Interviewer: The target is a bacterial polymerase nucleotidyl transferase domain-containing protein.

Target sequence: MSAVPTLESEAIAKLCRAHGVSRLVIFGSAVRGDWDPATSDLDFLVEFHPSTPSLFGAYFNLKDGLEQLLGSPVDLVMARAMENPYFADSVAENSRVMYAA

Starting minibinder: MPGLSEEEKKYLKKVLRGFLEELERAPENLKKSIKVLEAEVRYIAANADGMTNTLMEDILVAYTASVQAVKAAIKGDIRALELQIEALKKEIQ

Predicted starting complex, target first:
């Protein structure tokens, strides 16, 4: 049984500030407790401040930065992508706020 | 395996191991689709001079929704695959 990885909250906050993130939420298997480091991604929802410059850059630099920081593949999901009621209920049940500005 | 000789059991286990190896490879093809989608969006990003954040956001929303759809399909395929893999492992023992 794999342990859920220990997440560095201050390092994550620094990445979020650097890339114009207003909210970062971890969800999915890492929260449920069935995350497997050999096979699982770490799943995050992201919201960016409206003033964030170069949104493509912010998105991919955050994704790549989180992968480097956490040593695991990261699935970085725009929060609007999960507004479907099916996904929204699932995220609400298995999520934890990692950063909010 | 009632009714099978030890030689037949050994042969069956060899055949089932071949099936097991093939089933364990199947999820990688679906994962390749996720990598292709990412490469496409990174290409768009590299060629996005003058693109508005509104358009960038809509592209990113569609991209990340598409990845989630493929991941859901993998979980569906992988769960059935995992059950069959466990069944084969039990039969091989």
């Amino acid at each position: 049984m794999s342990a859920v990885p220990t997440l560095e909250s201050e390092a994550i906050a620094k990445l979020c500030r650097a890339h114009g993130v207003s909210r970062l939420v971890i969800f999915g298997s890492a929260v449920r407790g069935d995350w497997d480091p050999a096979t699982s991604d770490l799943d995050f929802l992201v919201e960016f401040h409206p003033s964030t410059p170069s949104l493509f850059g912010a998105y991919f630099n955050l994704k790549d930065g989180l992968e480097q920081l956490l040593g695991s593949p990261v699935d970085l999901v725009m929060a609007r992508a999960m507004e479907n009621p099916y996904f929204a209920d699932s995220v609400a049940e298995n999520s934890r706020v990692m950063y909010a500005a | 395996m009632p009714g099978l000789s030890e030689e037949e059991k050994k042969y069956l286990k060899k055949v089932l191991r071949g099936f097991l190896e093939e089933l364990e490879r199947a999820p990688e093809n679906l994962k390749k689709s996720i990598k292709v989608l990412e490469a496409e969006v990174r290409y768009i990003a590299a060629n996005a001079d003058g693109m508005t954040n509104t358009l960038m956001e809509d592209i990113l929303v569609a991209y990340t929704a598409s990845v989630q759809a493929v991941k859901a399909a993998i979980k569906g395929d992988i769960r059935a695959l995992e059950l069959q893999i466990e069944a084969l492992k039990k039969e091989i023992q």

All structures and outcomes here are computed, not measured.

The first round is V41L with V61M. Binder V41, in helix 2, touches target F60, and V61, in helix 3, meets target M78, R80 and A81. Would the pair help or hurt the predicted interaction?

Designer: Hurt, so the starting sequence remains the working design. No reliable pose emerges. Both side chains grow, so crowding is possible at either site.

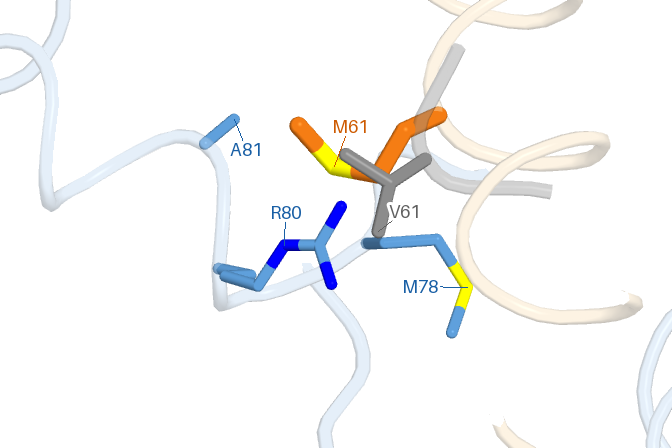
V61M beside target M78, R80 and A81, with the old side chain gray, the new one orange and target residues blue. Here and below, any dashes link polar atoms that lie close in one sampled model; the text counts only contacts that most of the models share.

Interviewer: Next come T64V and Q68N. Binder T64 touches target Y59 and V77 and hydrogen-bonds to the M78 backbone. Binder Q68 hydrogen-bonds to target D75 and touches V77 and M82. Is the prediction stronger binder, weaker binder or no change?

Designer: Much weaker, with no trustworthy placement. Valine lacks threonine's hydroxyl and asparagine is shorter than glutamine, so both hydrogen bonds may be lost.

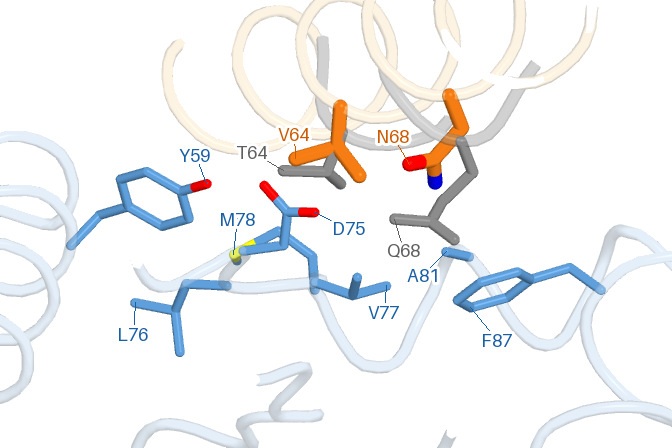
T64V and Q68N near target Y59, D75, V77 and M78.

Interviewer: E38D shortens a helix 2 residue salt-bridged to target K63, and T64Y replaces that same threonine. Is this variant predicted to bind worse than the working design?

Designer: Yes, worse, and its pose is uncertain. Tyrosine, like valine, probably cannot reproduce threonine's bond to the backbone, though the shorter acid may also matter.

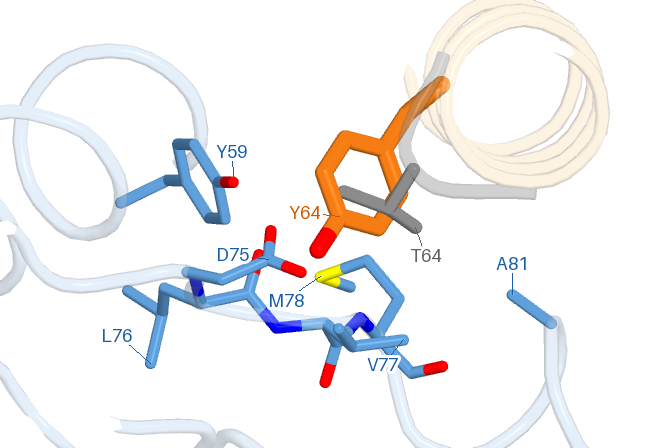
T64Y overlaid on the earlier pose, near target Y59, V77 and M78.

Interviewer: Q68R changes the glutamine bonded to target D75, and V70L a helix 3 neighbor with no steady target contact. Do they weaken or strengthen the modelled association?

Designer: They strengthen it, and both join the working design. Binder R68 forms salt bridges with target D43 and D75 and lies against F27, V77 and F87. Binder K71 gives up its bridge to target D43, while binder R79 and L83 gain contact with target Y86. A long, positive side chain plausibly suits this acidic patch, although its effect isn't separated from that of V70L.

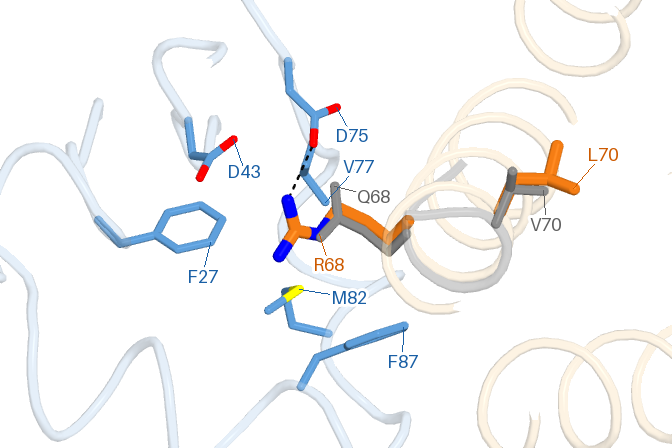
Q68R and V70L with target F27, D43, D75, V77 and F87.

Interviewer: Binder A69 grazes target F87, and binder K71 still bridges to target D41 and D75. Would A69S with K71L be expected to help or hurt?

Designer: Hurt. The serine still grazes target F87, but the leucine only brushes target D75, and binder A45, R68 and R79 lose contact with target F60, F87 and Y86, respectively. Removing the positive charge is a likely cost.

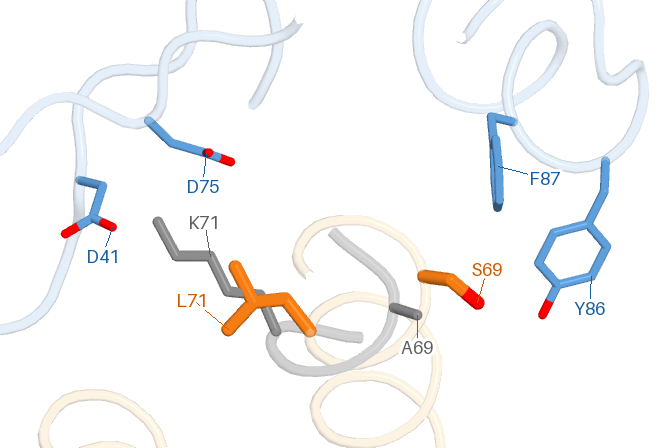
K71L and A69S with target D41, D75, Y86 and F87.

Interviewer: Binder M56 rests on target S54, L55 and F56, and A80, in binder helix 4, on target F87. Sort the prediction for M56W with A80V: stronger, weaker or unchanged?

Designer: Weaker. The tryptophan keeps target L55 and F56, and the valine keeps F87. Despite gains elsewhere, binder A48 and M51 leave target F56, and binder A45 leaves target F60. The bulky ring may push that stretch away.

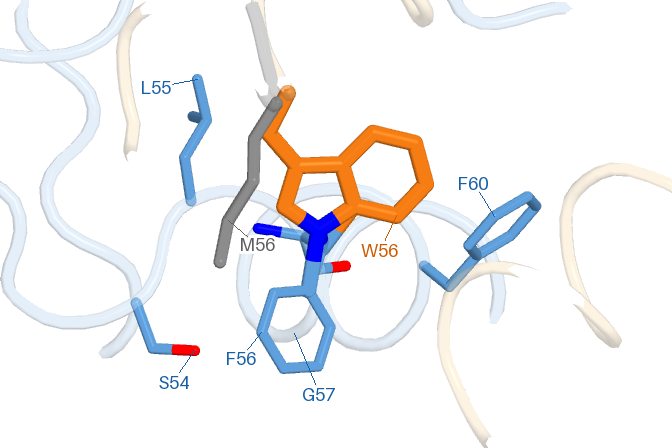
M56W among target S54, L55, F56 and F60.

Interviewer: Binder N53 hydrogen-bonds to the target backbone at T52 and L55. N53S comes with K71I, at the lysine bridging target D41 and D75. Is predicted binding worse?

Designer: Yes, far worse, with no dependable pose. Serine may not reach the backbone, and isoleucine cannot form salt bridges, so helix 3 could lose anchors at both ends.

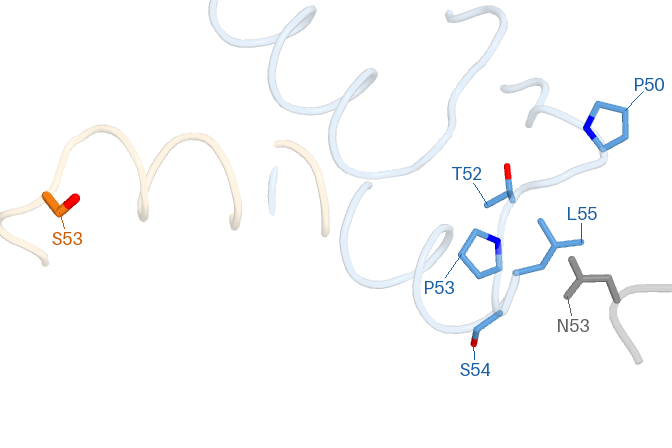
N53S overlaid on the earlier pose, near target T52, S54 and L55.

Interviewer: Binder A45 touches target F56 and F60, while binder L60 nestles among target L55, F56, Y59 and M78. Does A45L with L60I weaken or strengthen the computed association?

Designer: Weakens it greatly, leaving the arrangement unresolved. Leucine may be too large for alanine's space, and isoleucine, branching nearer the backbone, may fit the hydrophobic pocket poorly.

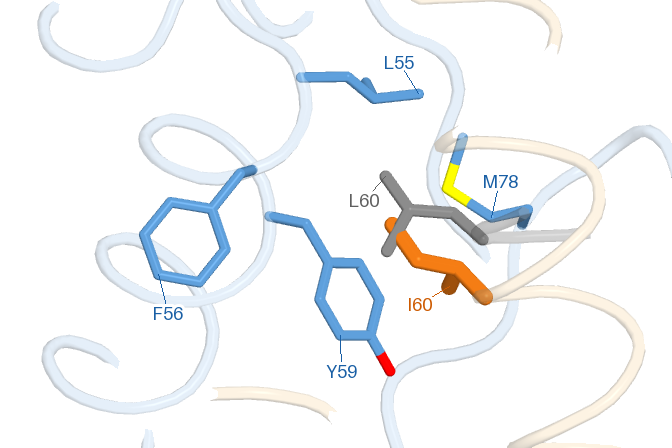
L60I among target L55, F56, Y59 and M78.

Interviewer: Binder R42 touches target F60 and bridges to D64, close to the target's positive K63. Binder E57 touches target L55 and bridges to R80. Would R42N with E57W help or hurt in the prediction?

Designer: Hurt badly, and the new contacts can't be assigned. Two salt bridges become impossible, and tryptophan adds bulk that may not fit.

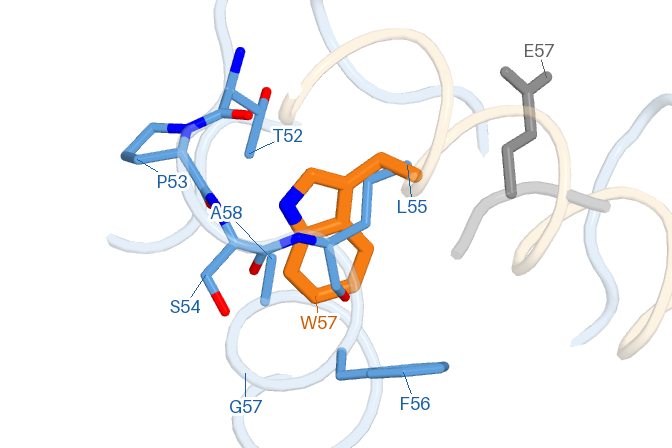
E57W overlaid on the earlier pose, near target S54, L55 and F56.

Interviewer: I59M alters a contact with target F56, and L60Y alters the pocket leucine beside it. Which bin is predicted: stronger, weaker or no change?

Designer: Weaker by a wide margin, without a credible pose. Tyrosine may crowd the pocket or bury its hydroxyl unpaired, though methionine could contribute.

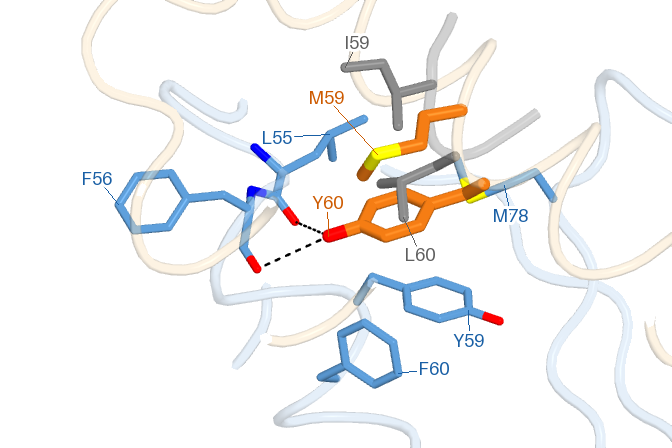
L60Y and I59M with target L55, F56, Y59, F60 and M78.

Interviewer: Binder D77, in a loop, skims target Y86, while binder R79 lies against that ring and hydrogen-bonds to it. Is D77E with R79Q expected to bind worse?

Designer: Yes, worse. Neither new residue holds a steady contact, and binder A65, A80 and L83 come off target A81, F87 and Y86, respectively. This suggests the original pair helps seat helix 4.

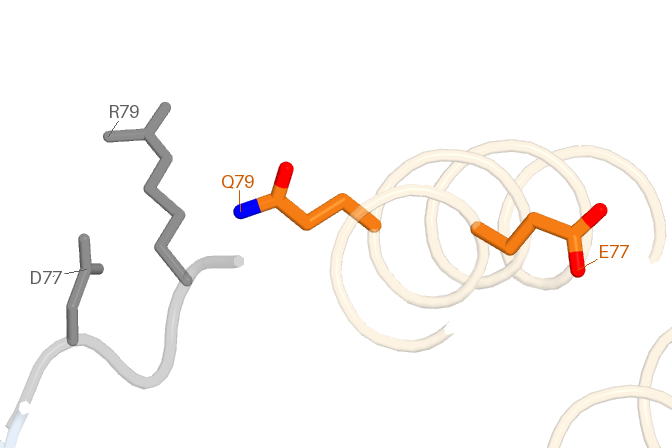
R79Q and D77E, with the old binder overlaid on the new pose and no target residue near enough to draw.

Interviewer: R42W replaces the arginine by target F60, K63 and D64, and L60F replaces the pocket leucine. Does the modelled association weaken or strengthen?

Designer: It weakens sharply, with no settled placement. Phenylalanine is hydrophobic too, so the pocket may select for shape, but the tryptophan clouds that inference.

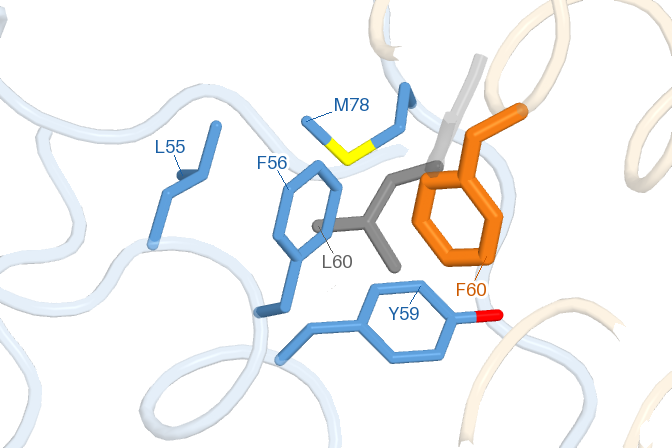
L60F among target L55, F56, Y59 and M78.

Interviewer: Binder E57 and D58 both bridge to target R80, and the glutamate also touches target L55. Would E57D with D58Y help or hurt the predicted interaction?

Designer: Help, and both are carried forward. Binder D57 keeps both contacts, while Y58 only brushes target R80. One acid appears sufficient there, but the contacts don't explain the gain.

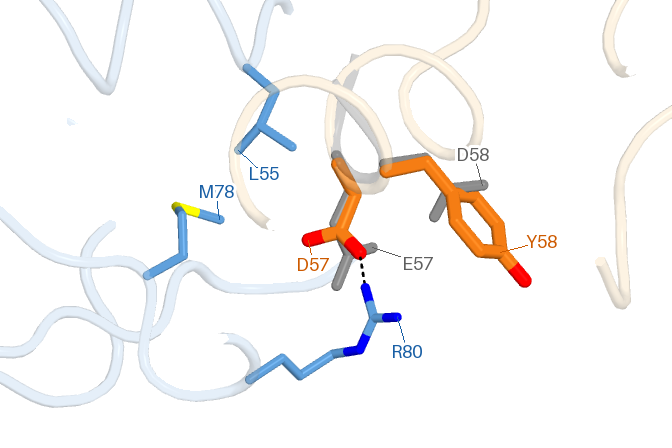
E57D and D58Y with target L55, M78 and R80.

Interviewer: Between them, binder R68 and K71 bridge to target D41, D43 and D75. How does the prediction sort R68Q with K71I: stronger, weaker or unchanged?

Designer: Far weaker, and the pose is unreliable. Both positive charges disappear, probably leaving the target's aspartates without partners.

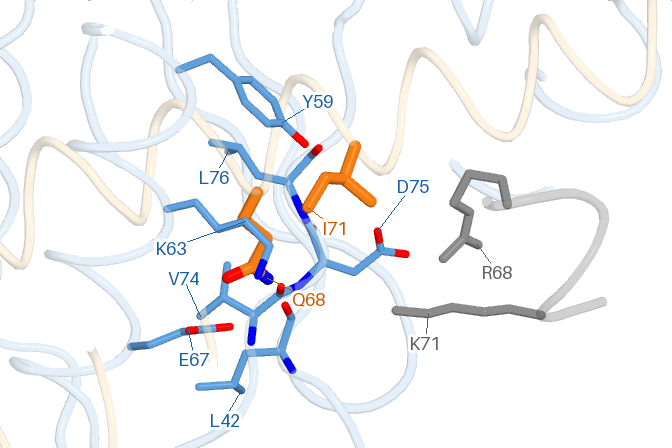
R68Q and K71I overlaid on the earlier pose, near target Y59, K63, E67 and D75.

Interviewer: E40M changes a helix 2 residue without steady target contact, and R42L the arginine by target F60, K63 and D64. Is this variant predicted to be worse?

Designer: No, it's far better, and both mutations enter the working design. Binder L42 rests on target F60, while M40 makes no lasting contact. The bridge to target D64 goes, and binder E38, A45 and D57 lose target K63, F60 and L55, respectively. Leucine may suit the aromatic surface while avoiding repulsion from target K63. Asparagine and tryptophan also remove that charge, but differ in shape and come with other mutations. E40M could share the credit.

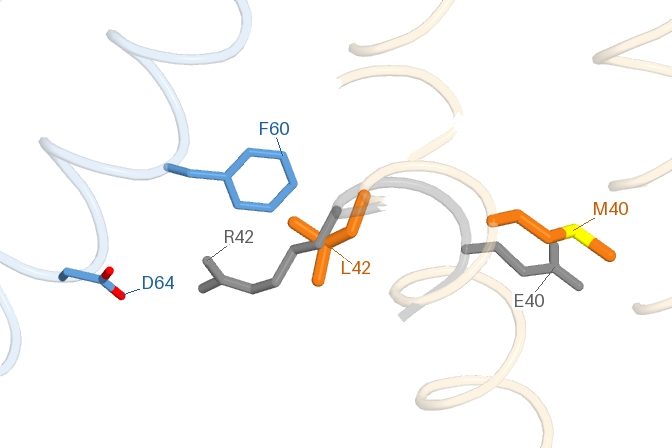
R42L and E40M with target F60 and D64.

Interviewer: L60W changes the pocket leucine, and T64V the threonine bonded to target M78. Do they weaken or strengthen the computed association?

Designer: They weaken it severely, and no clear pose results. An oversized ring and a missing hydroxyl would both fit the earlier rounds.

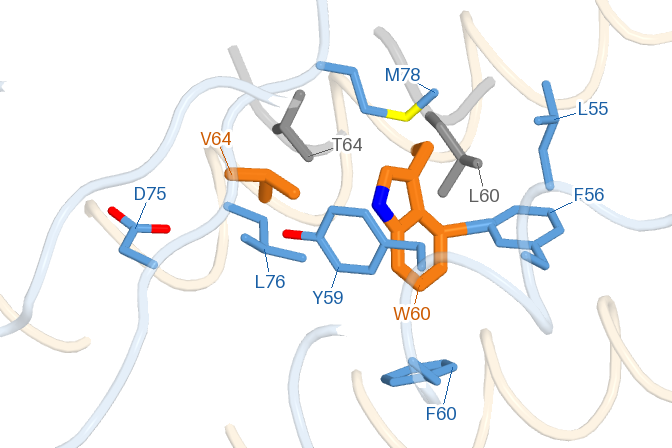
L60W and T64V with target L55, F56, Y59 and M78.

Interviewer: Binder Y58 brushes target R80, and binder A80 now sits against target Y86. Would Y58W with A80W help or hurt predicted binding?

Designer: Neither, really, so the working design stays. Binder W58 lies against target R80, and binder W80 against target Y86 and F87. Binder Y63, K71 and R79 lose packing with target Y59, D75 and Y86, respectively, which may offset the gains.

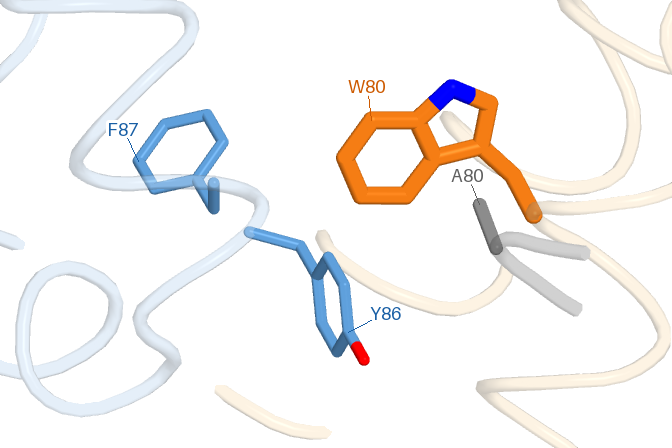
A80W beside target Y86 and F87.

Interviewer: Which design is best overall?

Designer: The one carrying E40M, R42L, E57D, D58Y, Q68R and V70L. It has a confidently modelled interface and is predicted to bind far better than the start.

Final sequence: MPGLSEEEKKYLKKVLRGFLEELERAPENLKKSIKVLEAMVLYIAANADGMTNTLMDYILVAYTASVRALKAAIKGDIRALELQIEALKKEIQ

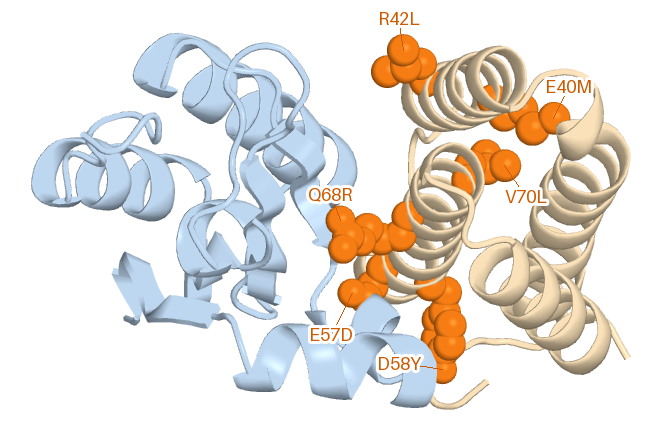
The final complex, with the target pale blue, the binder pale orange and side chains that differ from the start as orange spheres.

Interviewer: What does this target want from a binder?

Designer: The predictions favor a closely fitted hydrophobic center with polar anchors around it, though paired mutations make each position's preference an inference. Binder V41 and L42 cover target F60, and binder I44, A45, A48, M51, M56 and I59 surround target F56. Leucine at binder position 60 suits the pocket lined by target L55, F56, Y59 and M78.

Around that center, they favor binder N53 and T64 for hydrogen bonds to the target backbone, an acid at binder 57 facing target R80, and positive R68 and K71 facing target D41, D43 and D75. Binder D77, R79, A80 and L83 hold target Y86.

They argue against swapping binder L60 for isoleucine or an aromatic residue, adding bulk at binder 45 or 56, removing the hydrogen bonds to the backbone, or neutralizing the charges that face the acidic patch.